Target, a heme-binding protein from Pseudomonadota: MATKPVPHQNPYGERISLELAKQIAEAGEVFATKMGWNATICICDDGGHPVLLHRMSNGQFGSVELTLAKAYGATAFRRSTGIFHDDLAAGKFNTFWHLRQEAAIPLEGGYPIIVGGKVIGGIGVSGVGAAGLADGDSQVALAALEVVKGK

Starting nanobody, numbered sequentially along the chain: AVQLQASGGGFVQPGGSLRLSCAASGFRIIYYNMGWFRQAPGKEREFVSAIEPAPSLTYYADSVKGRFTISRDNSKNTVYLQMNSLRAEDTATYYCAATAGLDVGDPGAQDYWGQGTQVTVSS

The predicted pose of the binder on its target:
Amino acid sequence: MATKPVPHQNPYGERISLELAKQIAEAGEVFATKMGWNATICICDDGGHPVLLHRMSNGQFGSVELTLAKAYGATAFRRSTGIFHDDLAAGKFNTFWHLRQEAAIPLEGGYPIIVGGKVIGGIGVSGVGAAGLADGDSQVALAALEVVKGK
Amino acid sequence: AVQLQASGGGFVQPGGSLRLSCAASGFRIIYYNMGWFRQAPGKEREFVSAIEPAPSLTYYADSVKGRFTISRDNSKNTVYLQMNSLRAEDTATYYCAATAGLDVGDPGAQDYWGQGTQVTVSS
Repeated sequence: MATKPVPHQNPYGERISLELAKQIAEAGEVFATKMGWNATICICDDGGHPVLLHRMSNGQFGSVELTLAKAYGATAFRRSTGIFHDDLAAGKFNTFWHLRQEAAIPLEGGYPIIVGGKVIGGIGVSGVGAAGLADGDSQVALAALEVVKGK
Repeated sequence: AVQLQASGGGFVQPGGSLRLSCAASGFRIIYYNMGWFRQAPGKEREFVSAIEPAPSLTYYADSVKGRFTISRDNSKNTVYLQMNSLRAEDTATYYCAATAGLDVGDPGAQDYWGQGTQVTVSS
């Protein structure tokens, strides 16, 4: 009998500090500025509650709610929200998307924040994809998260 | 359709080097943990290396630390394995894999697998 391996998931850790959240958001804003992009960035804690939300001055405000949802979904499910997007595009979990999409927004740009092997929060980024860039929100998130490398 | 295409294998002398490539299509590697596994004839598939999407943390099996380097090029949707100081025991079919889960070293936890590429280290 083939045994199904049990996924190993990073446990939740001590919630992210405001100080670290600010460093992550600034790194994302610096990157977005270099690229000429207007991003909205949210950092949430390990319970999915926002610690900060920064909308760059020329950012569309429609991104605010999406960004909150991306940070939440990435933290709640401990994985990139881009996976939810791919699942939806592939026709997976159709009933879930009709009934419960608010828990796992199917838009790329959300990532868990992992420090010391533990999920301490999440980041969401929105507004770059509106410029026709397929992974722009994720690019900003990935640049932001380099701040926690090695921690 | 999801596809992981591994390439770069070959025949090499002990002490030599090879660079493996794994090009992904049908999904973006920036969402997944990407990894390399290997399987010698008659043996179980074993973990070699993995790289997280954010931050780009890397992991290595003890047997390859210091000799192998995993990397990724997100713009090309491709993962690489630079293999230096190759030994006869590195002879195997090498597979790239992807998982959304956190169990990066477990062959049974991978969501997608590529076709293998053969690496043969022999004098």

All structures and binding outcomes here are computed predictions, not measurements.

## Trial 1: L102T and D106A

Q: What do L102T and D106A, both in the binder's CDR3, do to the starting design?

A: Predicted affinity is about the same, so the starting design remains the incumbent, the best so far. L102 shares a backbone hydrogen bond with target H8 and rests against Q9 and N10, whereas the smaller threonine only grazes H8 and N10. Position 106 makes no lasting contact as either residue.

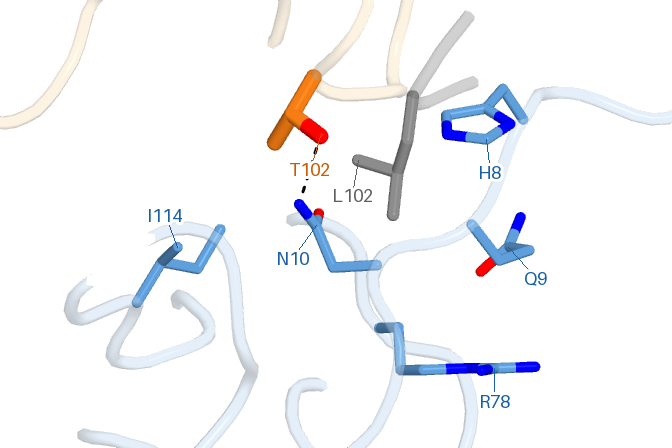
L102T is shown with the old side chain gray, the new one orange, and target H8, Q9, N10, R78 and I114 blue. Each close-up shows one of several predicted models, with close polar atoms joined by dashes; a bond that most other predictions lack is treated as absent in the text.

## Trial 2: P55V and L102V

Q: How does the binder fare with P55V in CDR2 and L102V in CDR3?

A: It underperforms in silico. In the incumbent, P55 lies against target V148 and K149, and L102 against Q9 and N10. The variant cannot be placed reliably. Losing proline's rigidity may matter, but the two mutations are not separated here.

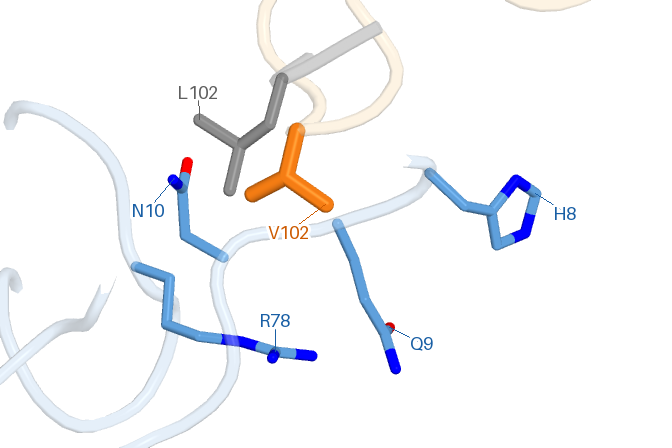
L102V is shown beside target H8, Q9, N10 and R78.

## Trial 3: R28Y and L102K

Q: What follows from pairing R28Y in CDR1 with L102K?

A: Predicted binding is weaker. Tyrosine lacks the charge for R28's salt bridge to target D135, and lysine puts a charge where leucine meets target Q9 and N10. Either could be costly, but the new contacts are uncertain.

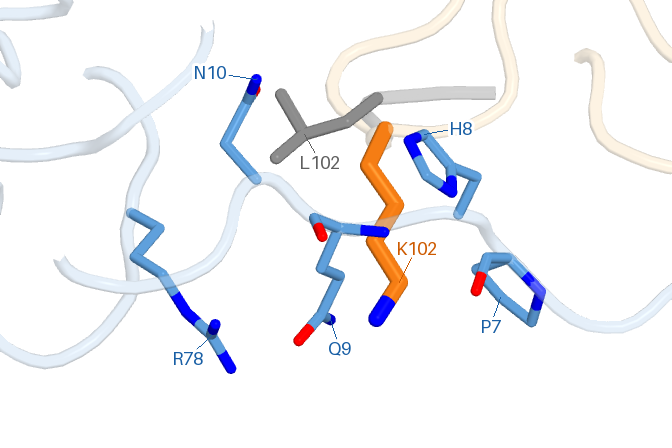
L102K is laid onto the incumbent's pose near target H8, Q9 and N10.

## Trial 4: Y31F and S56I

Q: What happens with Y31F in CDR1 and S56I in CDR2?

A: Predicted affinity falls. Y31 nestles against target G82, I83, D86 and E108, while S56 brushes E146 and K149. Each mutation removes a hydroxyl near acidic residues, a possible cost that cannot be confirmed without a dependable model of the variant.

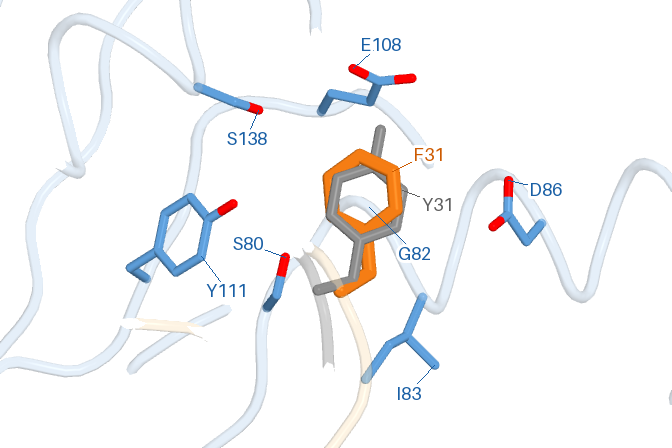
Y31F appears among target G82, I83, D86 and E108.

## Trial 5: S56Y and L102H

Q: How do two aromatic substitutions, S56Y and L102H, compare with the incumbent?

A: The variant is predicted to bind more weakly, and its position on the target is unclear. Tyrosine adds bulk near target E146 and K149, and histidine brings a polar ring toward Q9 and N10. Neither can be blamed alone.

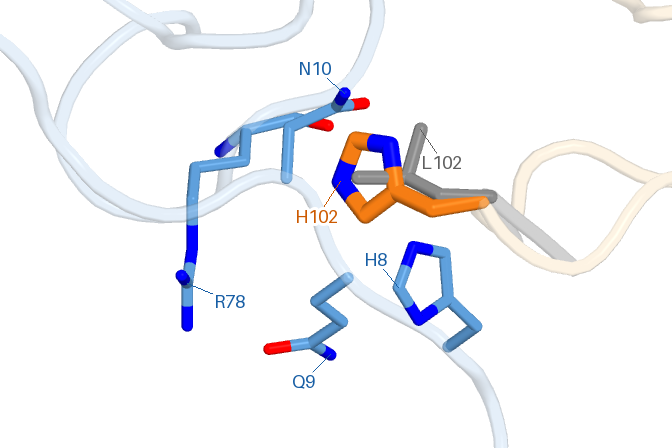
L102H is overlaid on the incumbent's pose beside target H8, Q9 and N10.

## Trial 6: D103R

Q: What does reversing a CDR3 charge with D103R do?

A: Predicted binding is essentially unchanged, and the incumbent stays. Both residues lean on target H8 and form a backbone-to-backbone hydrogen bond with it. That bond needs no particular side chain, which probably explains the tolerance.

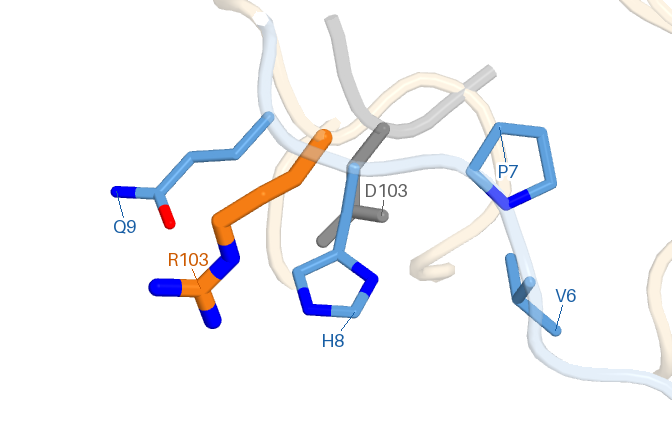
D103R is shown alongside target V6, P7, H8 and Q9.

## Trial 7: A54M

Q: What is the effect of A54M alone, in CDR2?

A: The modelled interface deteriorates. Alanine's methyl group sits against L142 and L145 on a target helix. Methionine suits leucines chemically but may be too long for the space, although no trustworthy pose is available to show this.

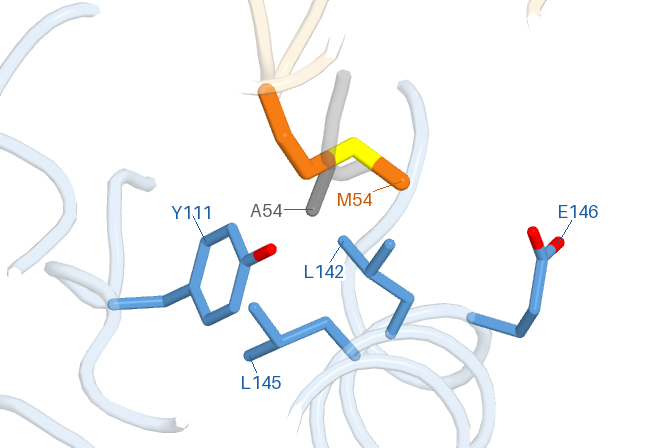
A54M is drawn with target Y111, L142, L145 and E146.

## Trial 8: Y32M and L102Q

Q: How does Y32M in CDR1 perform together with L102Q?

A: The pair underperforms in silico. It removes the aromatic ring that meets target I83 and replaces the leucine beside target Q9 and N10 with a polar amide. The variant's binding geometry is unresolved, leaving the cause open.

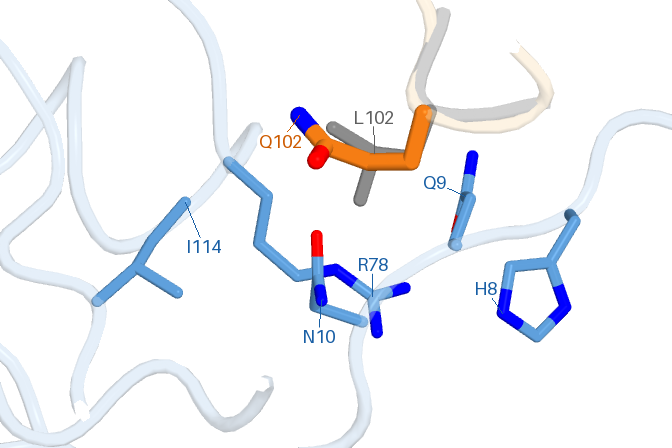
L102Q is placed on the incumbent's pose near target H8, Q9, N10 and I114.

## Trial 9: R28Y and Y31R

Q: What if CDR1's arginine and a nearby tyrosine trade places, as R28Y and Y31R?

A: Predicted affinity falls. The swap gives up R28's salt bridge to target D135 and Y31's ring against G82 and I83. No convincing pose emerges, which suggests that charge and ring are not interchangeable here.

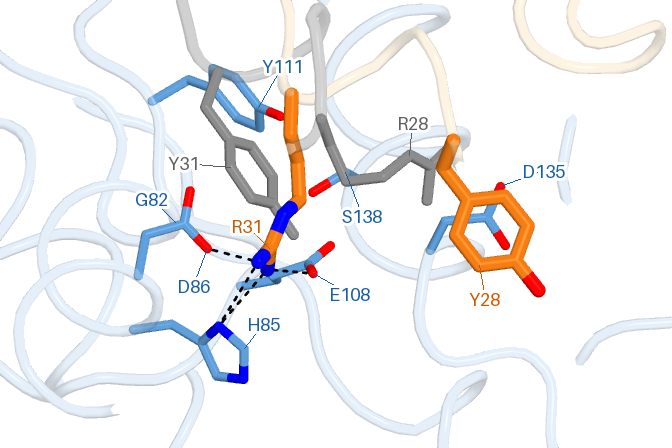
R28Y and Y31R are shown with target G82, D86, E108 and D135.

## Trial 10: L57E

Q: What comes of L57E, which puts an acid in CDR2?

A: Predicted affinity rises sharply, and this variant becomes the incumbent. Leucine hardly reaches target G150, whereas glutamate hydrogen-bonds to its backbone and lies along K149, whose positive charge may also suit it. Nearby, binder P55 gains contact with target E146, and S56 hydrogen-bonds to E146 through both backbone and side chain. One mutation seems to seat this whole stretch better.

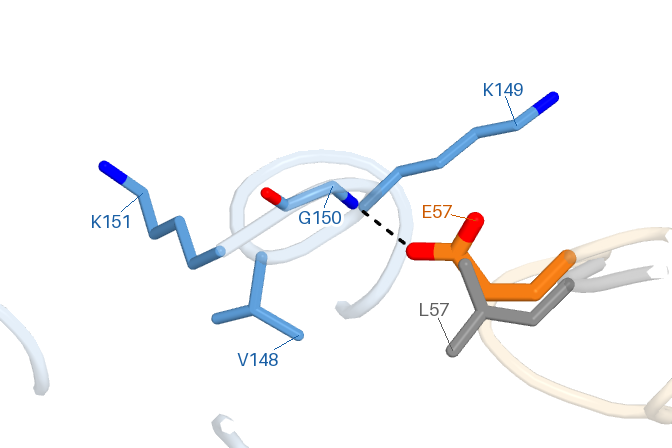
L57E appears beside target V148, K149, G150 and K151.

## Trial 11: Q110D

Q: With E57 carried forward, what does Q110D in CDR3 do?

A: Predicted affinity holds about level, so the mutation is not kept. Glutamine has no persistent partner, while aspartate forms a salt bridge with target K92 and the pose shifts. Binder F47 and P55 gain contacts with target P5 and L145, respectively, but L102 loses target N10, and D103 loses its hydrogen bond and packing with H8. Gains and losses appear to cancel.

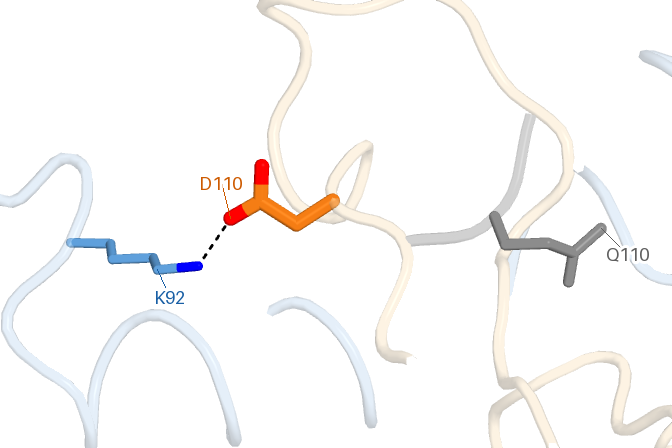
Q110D is shown near target K92, with the old binder laid onto the new pose.

## Trial 12: G101N and L102V

Q: How do the adjacent CDR3 mutations G101N and L102V fare?

A: They outperform the incumbent in silico, and both are carried forward. Glycine only skims target H8, but asparagine fits against P7 and H8 and hydrogen-bonds to the H8 backbone. Valine keeps leucine's contacts with target H8, Q9 and N10. The added contacts are asparagine's, though neither mutation is tested alone. L102V also appears in trial 2, so a losing pair need not rule out both members.

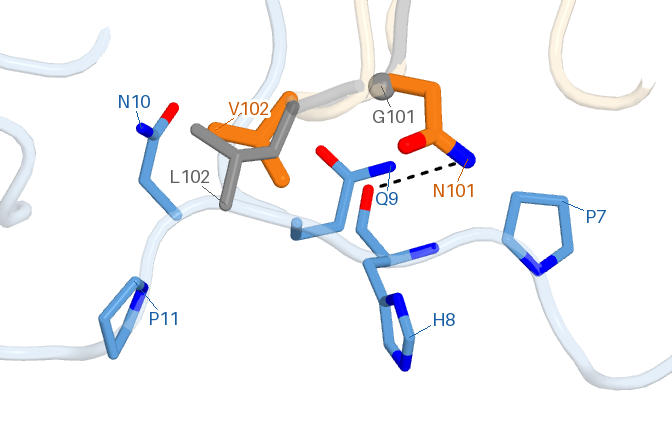
G101N and L102V are drawn along target P7, H8, Q9 and N10.

## Trial 13: F27K and Y32N

Q: What results from replacing two CDR1 aromatics through F27K and Y32N?

A: Predicted binding is much weaker. F27 has only glancing contact with target D86, while Y32 rests on I83. The variant has no reliable placement. Losing cover for the hydrophobic I83, or altering the loop's shape, could be responsible.

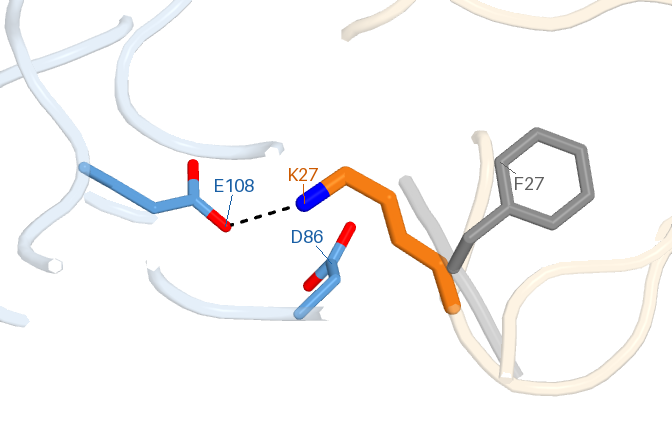
F27K is shown near target D86 and E108.

## Trial 14: A54V

Q: How does the binder respond to A54V in CDR2?

A: It is predicted to bind far more weakly. Valine touches target Y111, L142 and L145 just as alanine does, but binder P55 and S56 lose their packing and hydrogen bonds with target E146. The branched side chain may prop the loop away from the helix, consistent with the result for A54M.

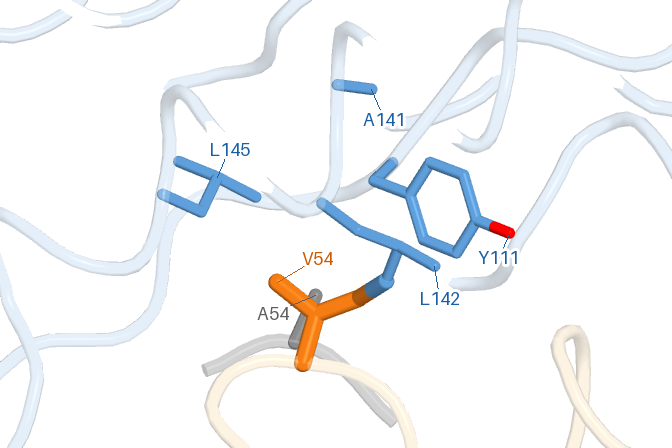
A54V appears among target Y111, A141, L142 and L145.

## Trial 15: I30M and P53V

Q: What do I30M in CDR1 and P53V in CDR2 do together?

A: The modelled interface improves, giving a new incumbent. Methionine keeps isoleucine's backbone hydrogen bond to target Y111 and its contacts with D135 and L142, and also reaches S138. Position 53 stays on the fringe of target Y111 and L142.

Elsewhere, the backbones of binder A100 and V102 gain hydrogen bonds to target N10, and V102 meets I114. Binder Y31 loses target D86, and A54 loses Y111 and L142. The benefit may come from this wider adjustment and cannot be assigned to one mutation.

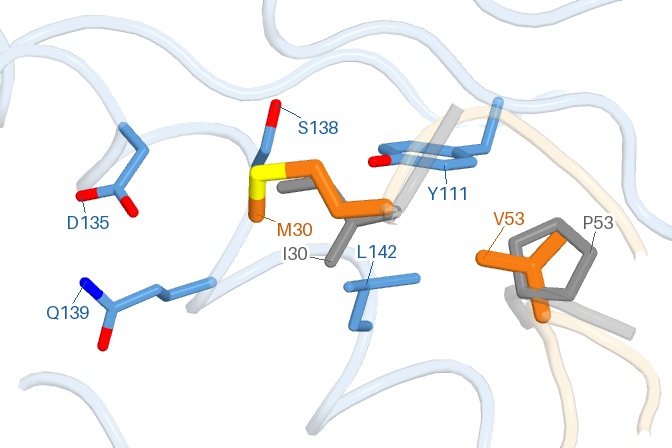
I30M and P53V are shown with target Y111, D135, S138 and L142.

## Trial 16: P55Y

Q: What happens when P55Y puts an aromatic ring in CDR2?

A: Predicted affinity falls steeply, and the incumbent stands. Proline touches target E146, V148 and K149. Tyrosine trades E146 for I114 and L145 and hydrogen-bonds to the I114 backbone, while binder Y31 and V53 gain contact with target D86 and Y111, respectively. However, S56 loses its hydrogen bonds to target E146, and A100 its bond to N10. These losses apparently outweigh the extra packing.

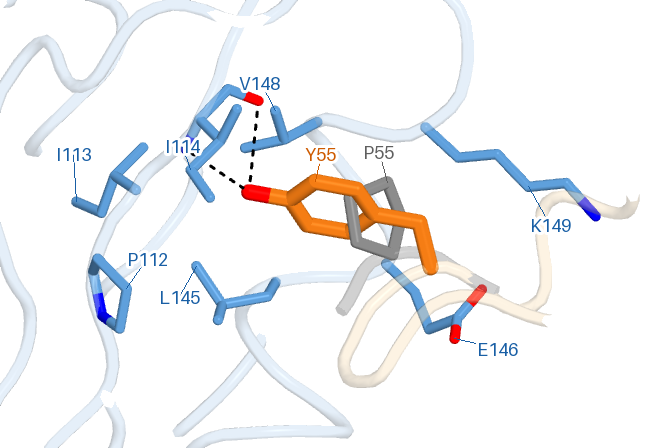
P55Y is drawn with target I114, L145, E146, V148 and K149.

## What this target wants

The best design carries I30M, P53V, L57E, G101N and L102V, and is predicted to bind far more tightly than the starting nanobody.

Final sequence: AVQLQASGGGFVQPGGSLRLSCAASGFRIMYYNMGWFRQAPGKEREFVSAIEVAPSETYYADSVKGRFTISRDNSKNTVYLQMNSLRAEDTATYYCAATANVDVGDPGAQDYWGQGTQVTVSS

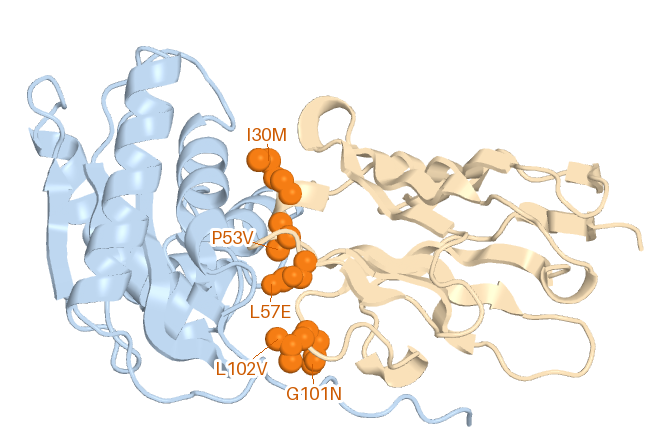
The final complex is shown with the target pale blue, the binder pale orange and the side chains that differ from the start as orange spheres.

In CDR2, the predictions favor a small alanine at 54 against target L145, proline at 55, serine at 56 bonded to target E146, and glutamate at 57 beside target K149 and G150. L57E is the only mutation shown to help on its own.

In CDR1, they favor arginine at 28 for the salt bridge to target D135, a hydrophobic side chain such as methionine at 30 near target L142, and tyrosines at 31 and 32 around target I83. These preferences are less certain because they come from paired mutations.

In CDR3, they favor hydrogen bonds to target H8 and N10, made by asparagine at 101 and the backbones of A100 and V102. Charge changes at 103 and 110 make little difference.

The predictions argue against enlarging 54, replacing P55, or stripping CDR1 of its arginine and aromatic rings. They also warn against adding packing at the expense of the hydrogen bonds between binder S56 and target E146.